# Reading a nanobody interface on a Rieske protein

The starting design is a nanobody (VHH) set against a Rieske (2Fe-2S) protein from Acinetobacter, whose sequence here may cover only one domain. Its long CDR3 loop runs alongside a stretch of the target, while CDR1, CDR2 and part of the framework gather around a neighbouring hydrophobic patch.

Target sequence: MQAHSLISWSSLKPLQPAYALAVNVDLMVLRLEDDDAEQVVVMYGRCQHRGALMADAHIQGDKIVCGLHGSHYIYKTGINPRYLNKNLQKFKAWGRERSGFCRFRRN

Starting nanobody: QVQLVESGGGSVQAGGSLRLSCAASGKTSSILFMGWFRQAPGKEREGVAALDRATGSTYYADSVKGRFTVSLDNAKNTVYLQMNSLKPEDTALYYCAAVALSSDNEYYEELKLYWGQGTQVTVSA

Modelled complex:
Amino acid sequence: MQAHSLISWSSLKPLQPAYALAVNVDLMVLRLEDDDAEQVVVMYGRCQHRGALMADAHIQGDKIVCGLHGSHYIYKTGINPRYLNKNLQKFKAWGRERSGFCRFRRN
Amino acid sequence: QVQLVESGGGSVQAGGSLRLSCAASGKTSSILFMGWFRQAPGKEREGVAALDRATGSTYYADSVKGRFTVSLDNAKNTVYLQMNSLKPEDTALYYCAAVALSSDNEYYEELKLYWGQGTQVTVSA
Repeated sequence: MQAHSLISWSSLKPLQPAYALAVNVDLMVLRLEDDDAEQVVVMYGRCQHRGALMADAHIQGDKIVCGLHGSHYIYKTGINPRYLNKNLQKFKAWGRERSGFCRFRRN
Repeated sequence: QVQLVESGGGSVQAGGSLRLSCAASGKTSSILFMGWFRQAPGKEREGVAALDRATGSTYYADSVKGRFTVSLDNAKNTVYLQMNSLKPEDTALYYCAAVALSSDNEYYEELKLYWGQGTQVTVSA
């Protein structure tokens, strides 16, 4: 099994959504604050409502909010608390490589 | 696997109250959220209320806010829906739902959505 490099770790700012493309899938990458046990979140990068890029979304409290129609997802889980059947898939991911890359497992 | 069993449905006059219960069993430690959906005849199933097990945060549909309260008894793995000031528009089949995290996948954090069988709530004018 191989990890896929997504994006330079140094290009990520805490709680600022970033776009990555891997294996023809749009992804949202979110570096968490340094005191968080989980350092980075990677999820499917298209909102369940009309497919807006989640990398263009904004952070509000514990949620990432799609800009098109305001869909809310808890960014640590991908769960939409209003519509529990419209969650975003979260991928297992990590940072802190000495090369400075965020990586994830796919396939 | 998670199993969900609802109870507490029934008929009530407008302005009345009902309390729904949903007992979870199986791999309940994997449950992240529990909540309630409803479906009236001819309408899509809609979210009513949800509760985050880790934080205790609650979420409500606008149509029920201030009238319905979701709560959890962690010792019994049971979520409740207290429904007050019921209206005929609240008439629906009410489903318990749970979102659980699967640990069997090495590539992504799979979320599984589990449903109960539903319990009927009927509110007469």

Both chains are numbered sequentially, without an antibody numbering scheme. The nanobody's Y107 and E109 pair their backbones with the target's K92 and K90, while its F33, V99 and several other nonpolar residues cover the target's I79 and L84. Every structure here is a prediction, and effects on binding are judged by scoring those modelled interfaces, with nothing measured. Each variant alters the nanobody and is compared with the current lead, initially the starting design.

## CDR3 and the hydrophobic patch

What happens with N105Q+Y107I, given that N105 has a backbone hydrogen bond to the target's K92 and Y107 rests against the target's M1, R105, R106 and N107?

The result is a predicted loss. The variant cannot be placed reliably, so it offers no new contacts to inspect. Isoleucine may be too small to replace the broad ring, though either substitution could be responsible.

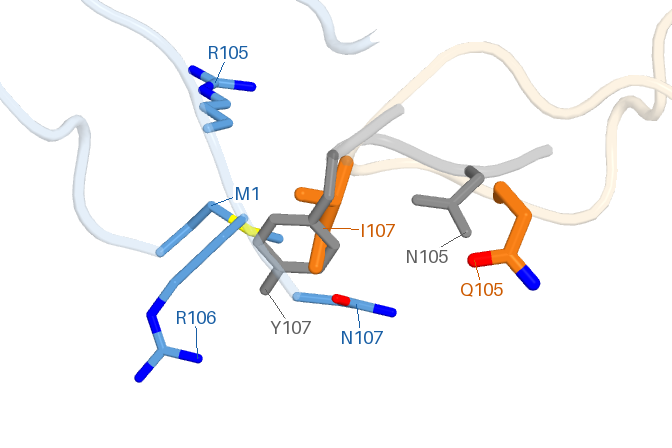
Y107I and N105Q near the target's M1, R105, R106 and N107, with old side chains gray, new ones orange and target residues blue. The close-ups each come from a single predicted structure, whose polar contacts are dashed; the text counts only contacts that most of the models share.

Y108 lies against the target's Q89 and F91, and L113 against its L84 and N85. How does Y108M+L113F fare?

It is superior by the score and becomes the current lead. Both new residues keep the same partners, and the nanobody's F37 now reaches the target's Y83. Flexible methionine or broader phenylalanine may fit the surface better, but their effects cannot be separated.

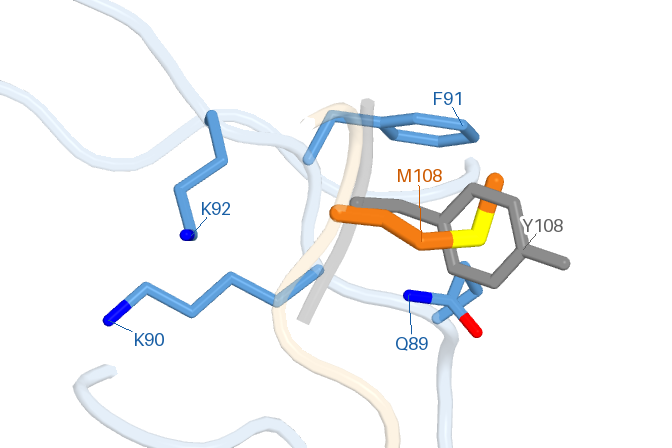
Y108M beside the target's Q89, K90, F91 and K92.

In CDR2, Y59 touches the target's K63, I74 and P81, while V99, at the base of CDR3, covers the target's I79 and L84. What should we expect from Y59E+V99P?

A large predicted loss follows, with no dependable binding arrangement. Glutamate brings charge to a largely nonpolar contact, and proline restricts the backbone and removes its amide hydrogen. Either could unsettle the interface.

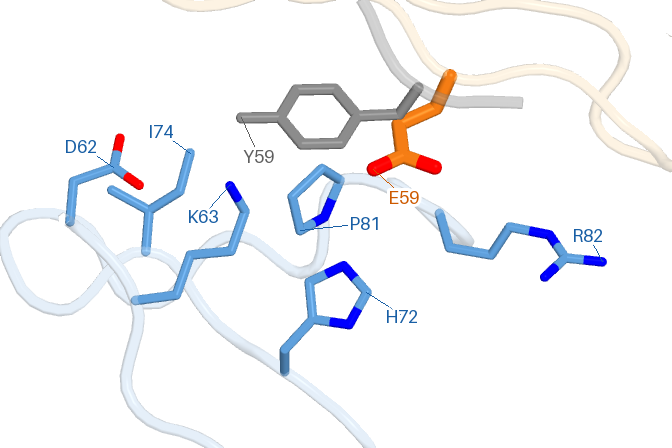
Y59E among the target's D62, K63, I74 and P81.

E106 only grazes the target's M1 and K92, and E110 its Q89. Does E106Q+E110Y matter?

The pair is predicted to be very harmful, and the nanobody's placement becomes uncertain. Such light contacts do not explain this. One possibility is that removing two negative charges weakens attraction to a region rich in lysine and arginine.

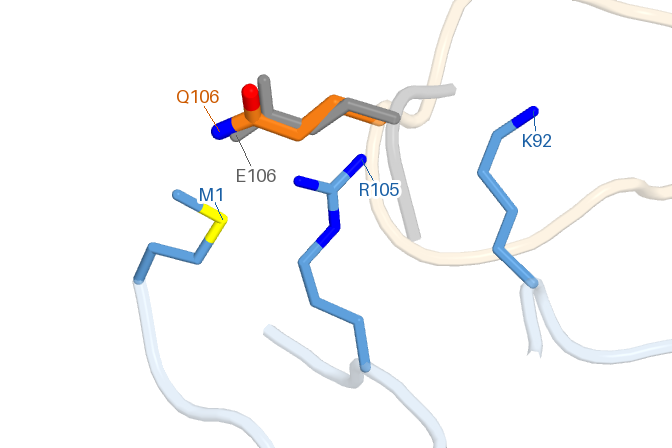
E106Q near the target's M1, K92 and R105.

F33 meets the target's I74, I79 and L84. E109 hydrogen-bonds to the target's Q89 and K90, lies along K90 and K92, and forms a salt bridge with K90. What comes of shrinking both with F33L+E109D?

This is a predicted gain, and both substitutions are carried forward. L33 retains only the target's I79, but D109 keeps the hydrogen bonds and forms salt bridges with both lysines. Packing also shifts: F37 moves from the target's Y83 to P81, W115 reaches the target's L84, and F113 leaves the target's N85. The shorter acid may position its charge better, although L33 could contribute too.

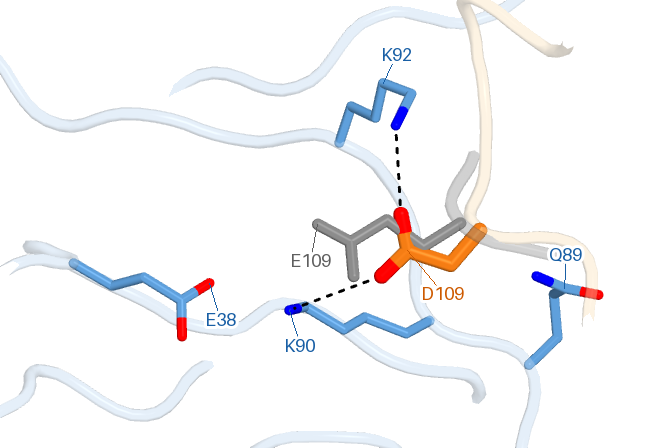
E109D with the target's E38, Q89, K90 and K92.

## The CDR2 edge and the lysine stretch

With Y59 against the target's K63 and P81, and D109 bridging its K90 and K92, how does Y59I+D109R compare?

It is far inferior by the score, and no trustworthy complex emerges. Arginine is probably repelled by the lysines, and losing the ring at position 59 may add to the cost.

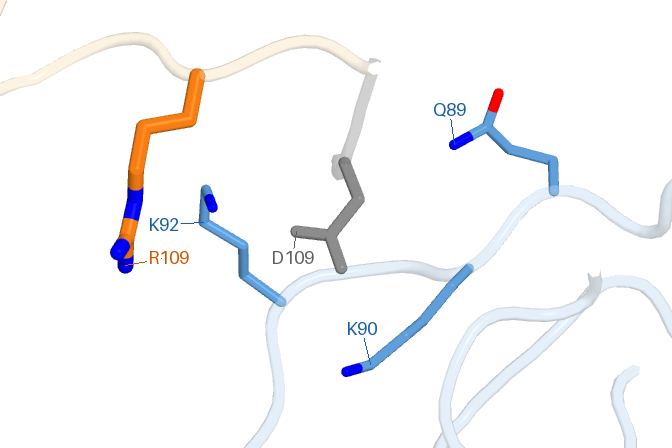
D109R, laid onto the earlier design's pose, beside the target's Q89, K90 and K92.

S57 brushes the target's D62, and M108 sits against its Q89 and F91. What does enlarging both through S57Q+M108W do?

It brings a large predicted loss. Both keep their partners, but F37 loses the target's P81, Y107 loses the target's M1, and D109 loses its hydrogen bond to the target's Q89. Bulky tryptophan may displace its neighbours, though Q57 cannot be cleared of blame.

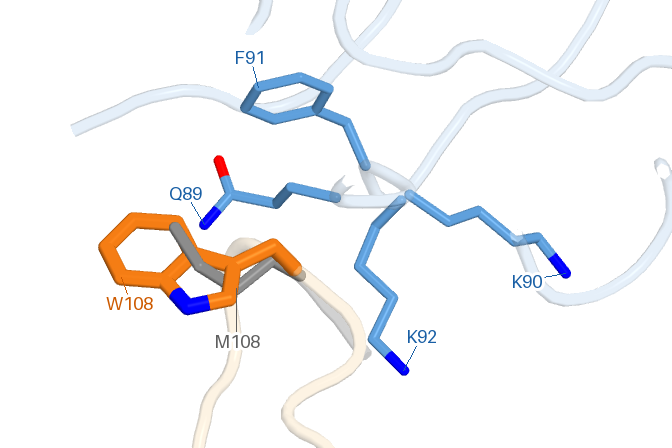
M108W beside the target's Q89, K90, F91 and K92.

And L32F+F113W, where L32 lightly touches the target's T77 and I79, and F113 leans on its L84?

These substitutions are predicted to be strongly harmful, leaving the binding orientation unresolved. Both add bulk around the hydrophobic patch, so crowding is a plausible cause.

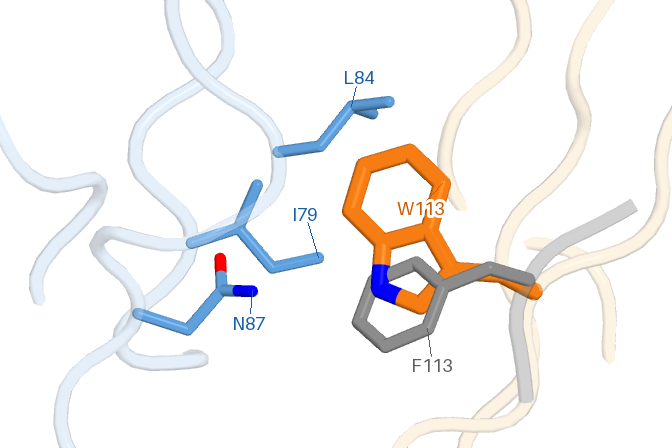
F113W near the target's I79, L84 and N87.

Y59V+M108T puts short, branched side chains where Y59 meets the target's K63 and P81 and M108 meets its Q89 and F91. Which way does the prediction move?

Toward a large loss. V59 keeps only the target's P81, while T108 keeps both partners. The nanobody's L33, D52 and T55 gain contacts with the target's P81, I74 and D62, respectively, but F37 leaves P81 and framework G47 loses its backbone pairing with the target's R82. This suggests a shift into a poorer fit, for which the new contacts do not compensate.

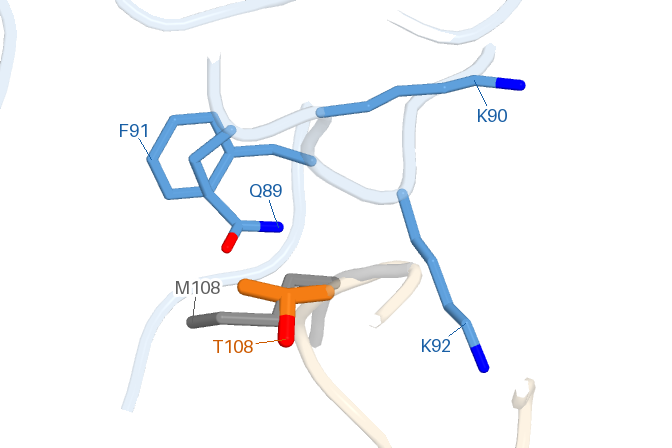
M108T with the target's Q89, K90, F91 and K92.

What if M108Y+D109Y replaces both the methionine on the target's Q89 and F91 and the aspartate between its K90 and K92?

The exchange is predicted to be harmless, with no clear advantage, so the current lead stays. Y108 keeps the same partners. Y109 gives up the salt bridges but preserves the backbone hydrogen bonds and lies against the target's K90, F91 and K92, while N105 regains its bond to K92. Packing a ring along the lysines' hydrocarbon stems may make up for the lost charge pairing.

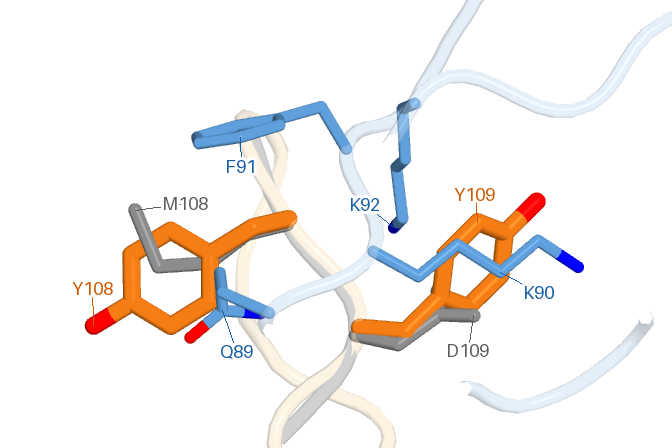
D109Y and M108Y beside the target's Q89, K90, F91 and K92.

Starting from those same contacts, how does M108Q+D109I turn out?

This variant is far inferior by the score. Q108 loses the target's F91. I109 touches the target's T77 and K90 and still bonds to Q89, but lacks the salt bridges and the backbone pairing with K90. New links from the nanobody's D104 and N105 to the target's K92 do not rescue it. Polar glutamine may suit F91 poorly, and isoleucine's branching may disturb the backbone alignment.

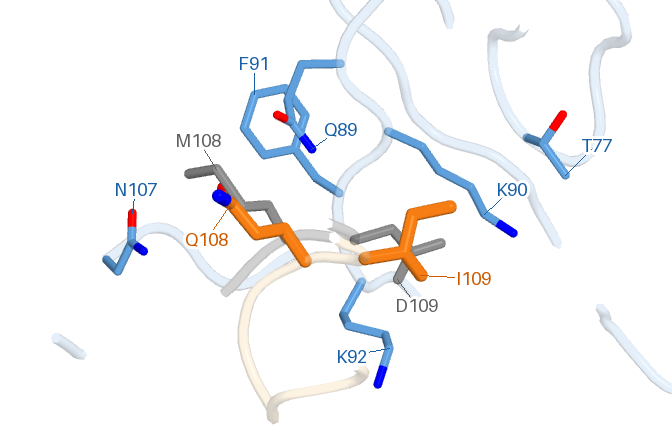
D109I and M108Q among the target's T77, Q89, K90, F91 and K92.

D52 in CDR2 scarcely reaches the target's I74, whereas D109 engages its Q89, K90 and K92. What follows from D52L+D109G?

The predicted loss is large, and the model finds no convincing placement. Glycine removes the acid and probably loosens the paired backbone. The part played by L52 is unknown.

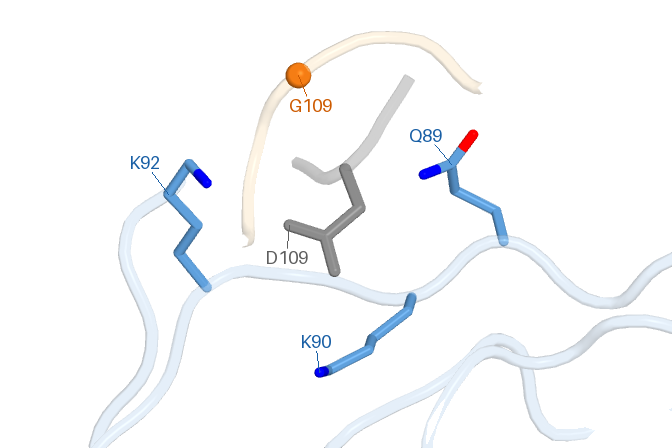
D109G, laid onto the earlier design's pose, near the target's Q89, K90 and K92.

## Along CDR3

F113 rests on the target's L84. What is the effect of F113V alone?

It is predicted to be helpful, and this variant becomes the current lead. V113 still touches L84, while L32 gains packing with the target's T77 and framework E46 with the target's R82. Here the credit belongs to one substitution. The smaller side chain probably lets the surrounding surface settle closer, consistent with the loss when tryptophan occupies this position.

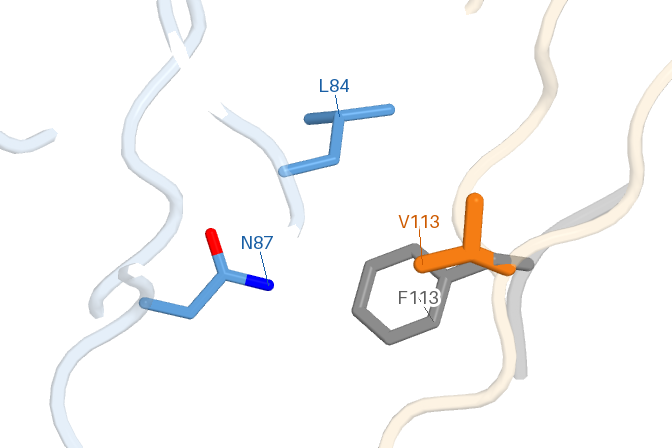
F113V beside the target's L84 and N87.

Y107 spans the target's M1, R105, R106 and N107, and L111 contacts its N87. Where does Y107Q+L111V leave the design?

Far inferior by the score. Q107 keeps the backbone pairing with the target's K92, touches R106 and N107 and hydrogen-bonds to the latter, but loses M1 and R105. V111 only skims the target's I79 and N87. Although contacts appear elsewhere, L32 and L33 both lose the target's I79. Reduced packing at either substituted position could explain the result.

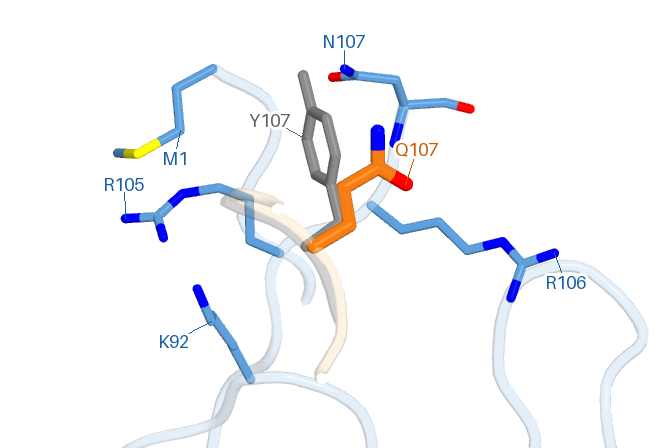
Y107Q with the target's M1, K92, R105, R106 and N107.

M108 still meets the target's Q89 and F91, and D109 its K90 and K92. What does M108L+D109E change?

By the score it is about level, and it is not adopted. L108 keeps methionine's partners, suggesting that leucine serves similarly. E109 preserves the backbone bonds but forms a salt bridge only with the target's K90 and approaches its like-charged E38. Added packing on K92 and a restored hydrogen bond from N105 may offset that.

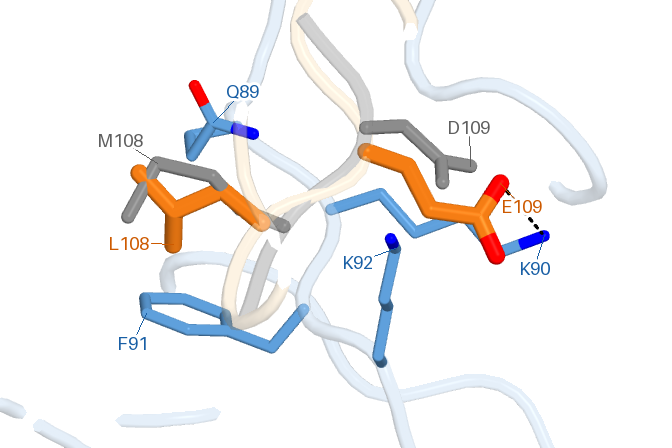
D109E and M108L beside the target's Q89, K90, F91 and K92.

How about E106D+D109E, which alters the same lysine-bridging aspartate along with a glutamate just within reach of the target's K92 and R105?

There is neither a clear predicted gain nor a loss, so the current lead remains. E109 and N105 behave as in the previous variant, and D106 grazes the target's M1, K92 and R105. Keeping both charges and the backbone pairing probably makes the swap tolerable.

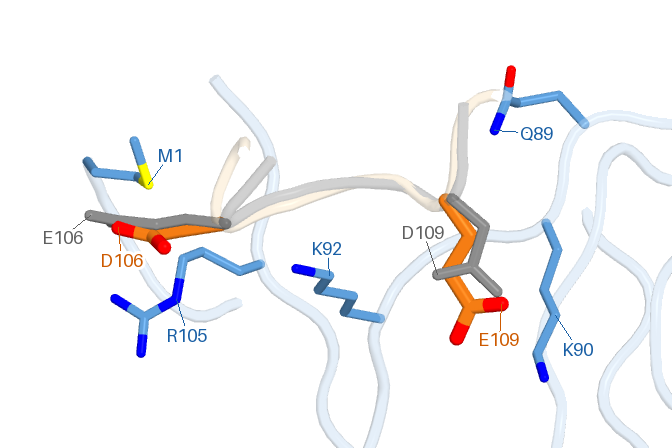
D109E and E106D near the target's M1, Q89, K90, K92 and R105.

E106 has those same faint contacts, and E110 has no consistent partner. What does E106D+E110L do?

It is predicted to be harmless, ranking about the same, and is not kept. D106 touches the target's M1 and makes a backbone hydrogen bond to its R105, while L110 brushes the target's Q89. The charge at 110 thus looks dispensable here. The loss with E106Q+E110Y may instead reflect neutralizing 106, removing both charges, or adding tyrosine.

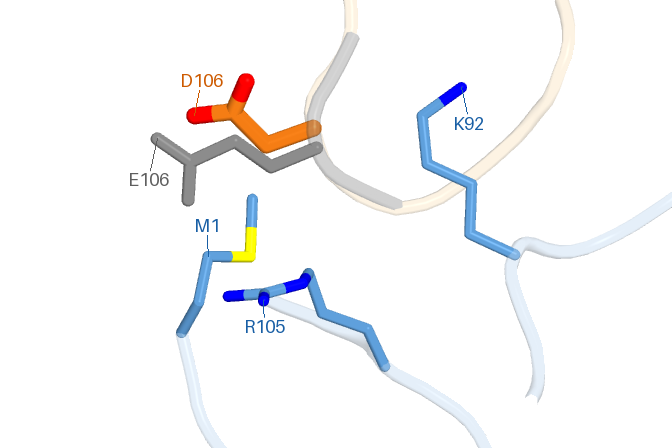
E106D with the target's M1, K92 and R105.

What happens when Y107D+M108A replaces the ring against the target's M1 and R105 to N107, together with the methionine against its Q89 and F91?

The variant is inferior by the score. D107 forms a salt bridge with the target's R105 but loses its other partners, including the backbone pairing with K92. A108 makes only glancing contacts, and E46 leaves the target's R82. A new charge pair apparently cannot repay so much lost contact.

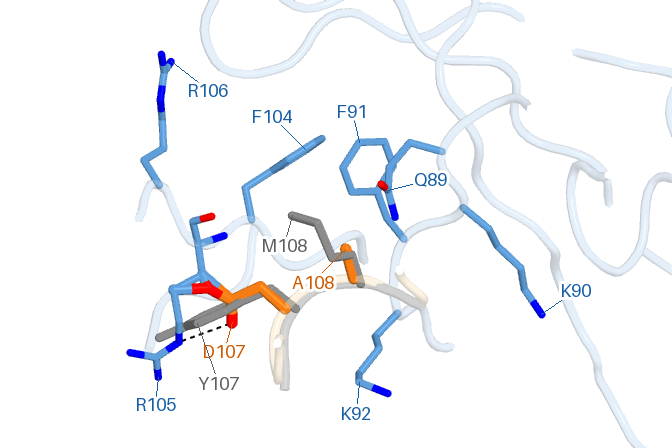
Y107D and M108A among the target's Q89, F91, K92, R105 and R106.

## The whole interface

The best design carries F33L+Y108M+E109D+L113V, with position 113 reaching valine by way of phenylalanine. It is far superior to the start by the score, and its interface is confidently predicted.

Final nanobody: QVQLVESGGGSVQAGGSLRLSCAASGKTSSILLMGWFRQAPGKEREGVAALDRATGSTYYADSVKGRFTVSLDNAKNTVYLQMNSLKPEDTALYYCAAVALSSDNEYMDELKVYWGQGTQVTVSA

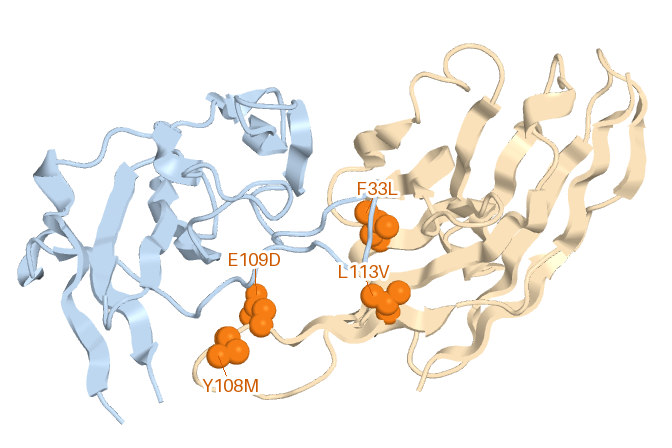
The final complex, with the target pale blue, the nanobody pale orange and side chains that differ from the start as orange spheres.

What, then, does this target want? The predictions favor a CDR3 whose backbone pairs with the target's K90 and K92. They favor tyrosine at nanobody position 107, methionine or a comparable nonpolar side chain at 108, and aspartate at 109, where glutamate and tyrosine are also tolerated in the combinations tried. An acid at 106 appears worth keeping.

Around the target's I79, P81 and L84, the predictions favor modest hydrophobic side chains, most clearly valine at nanobody position 113, with Y59 retained in CDR2. They argue against tryptophan at 108 or 113, small or polar residues at 108, arginine, glycine or isoleucine at 109, proline at 99, and removing the rings at 59 or 107. Each of those warnings comes from paired substitutions, so the blame on any single residue remains an inference.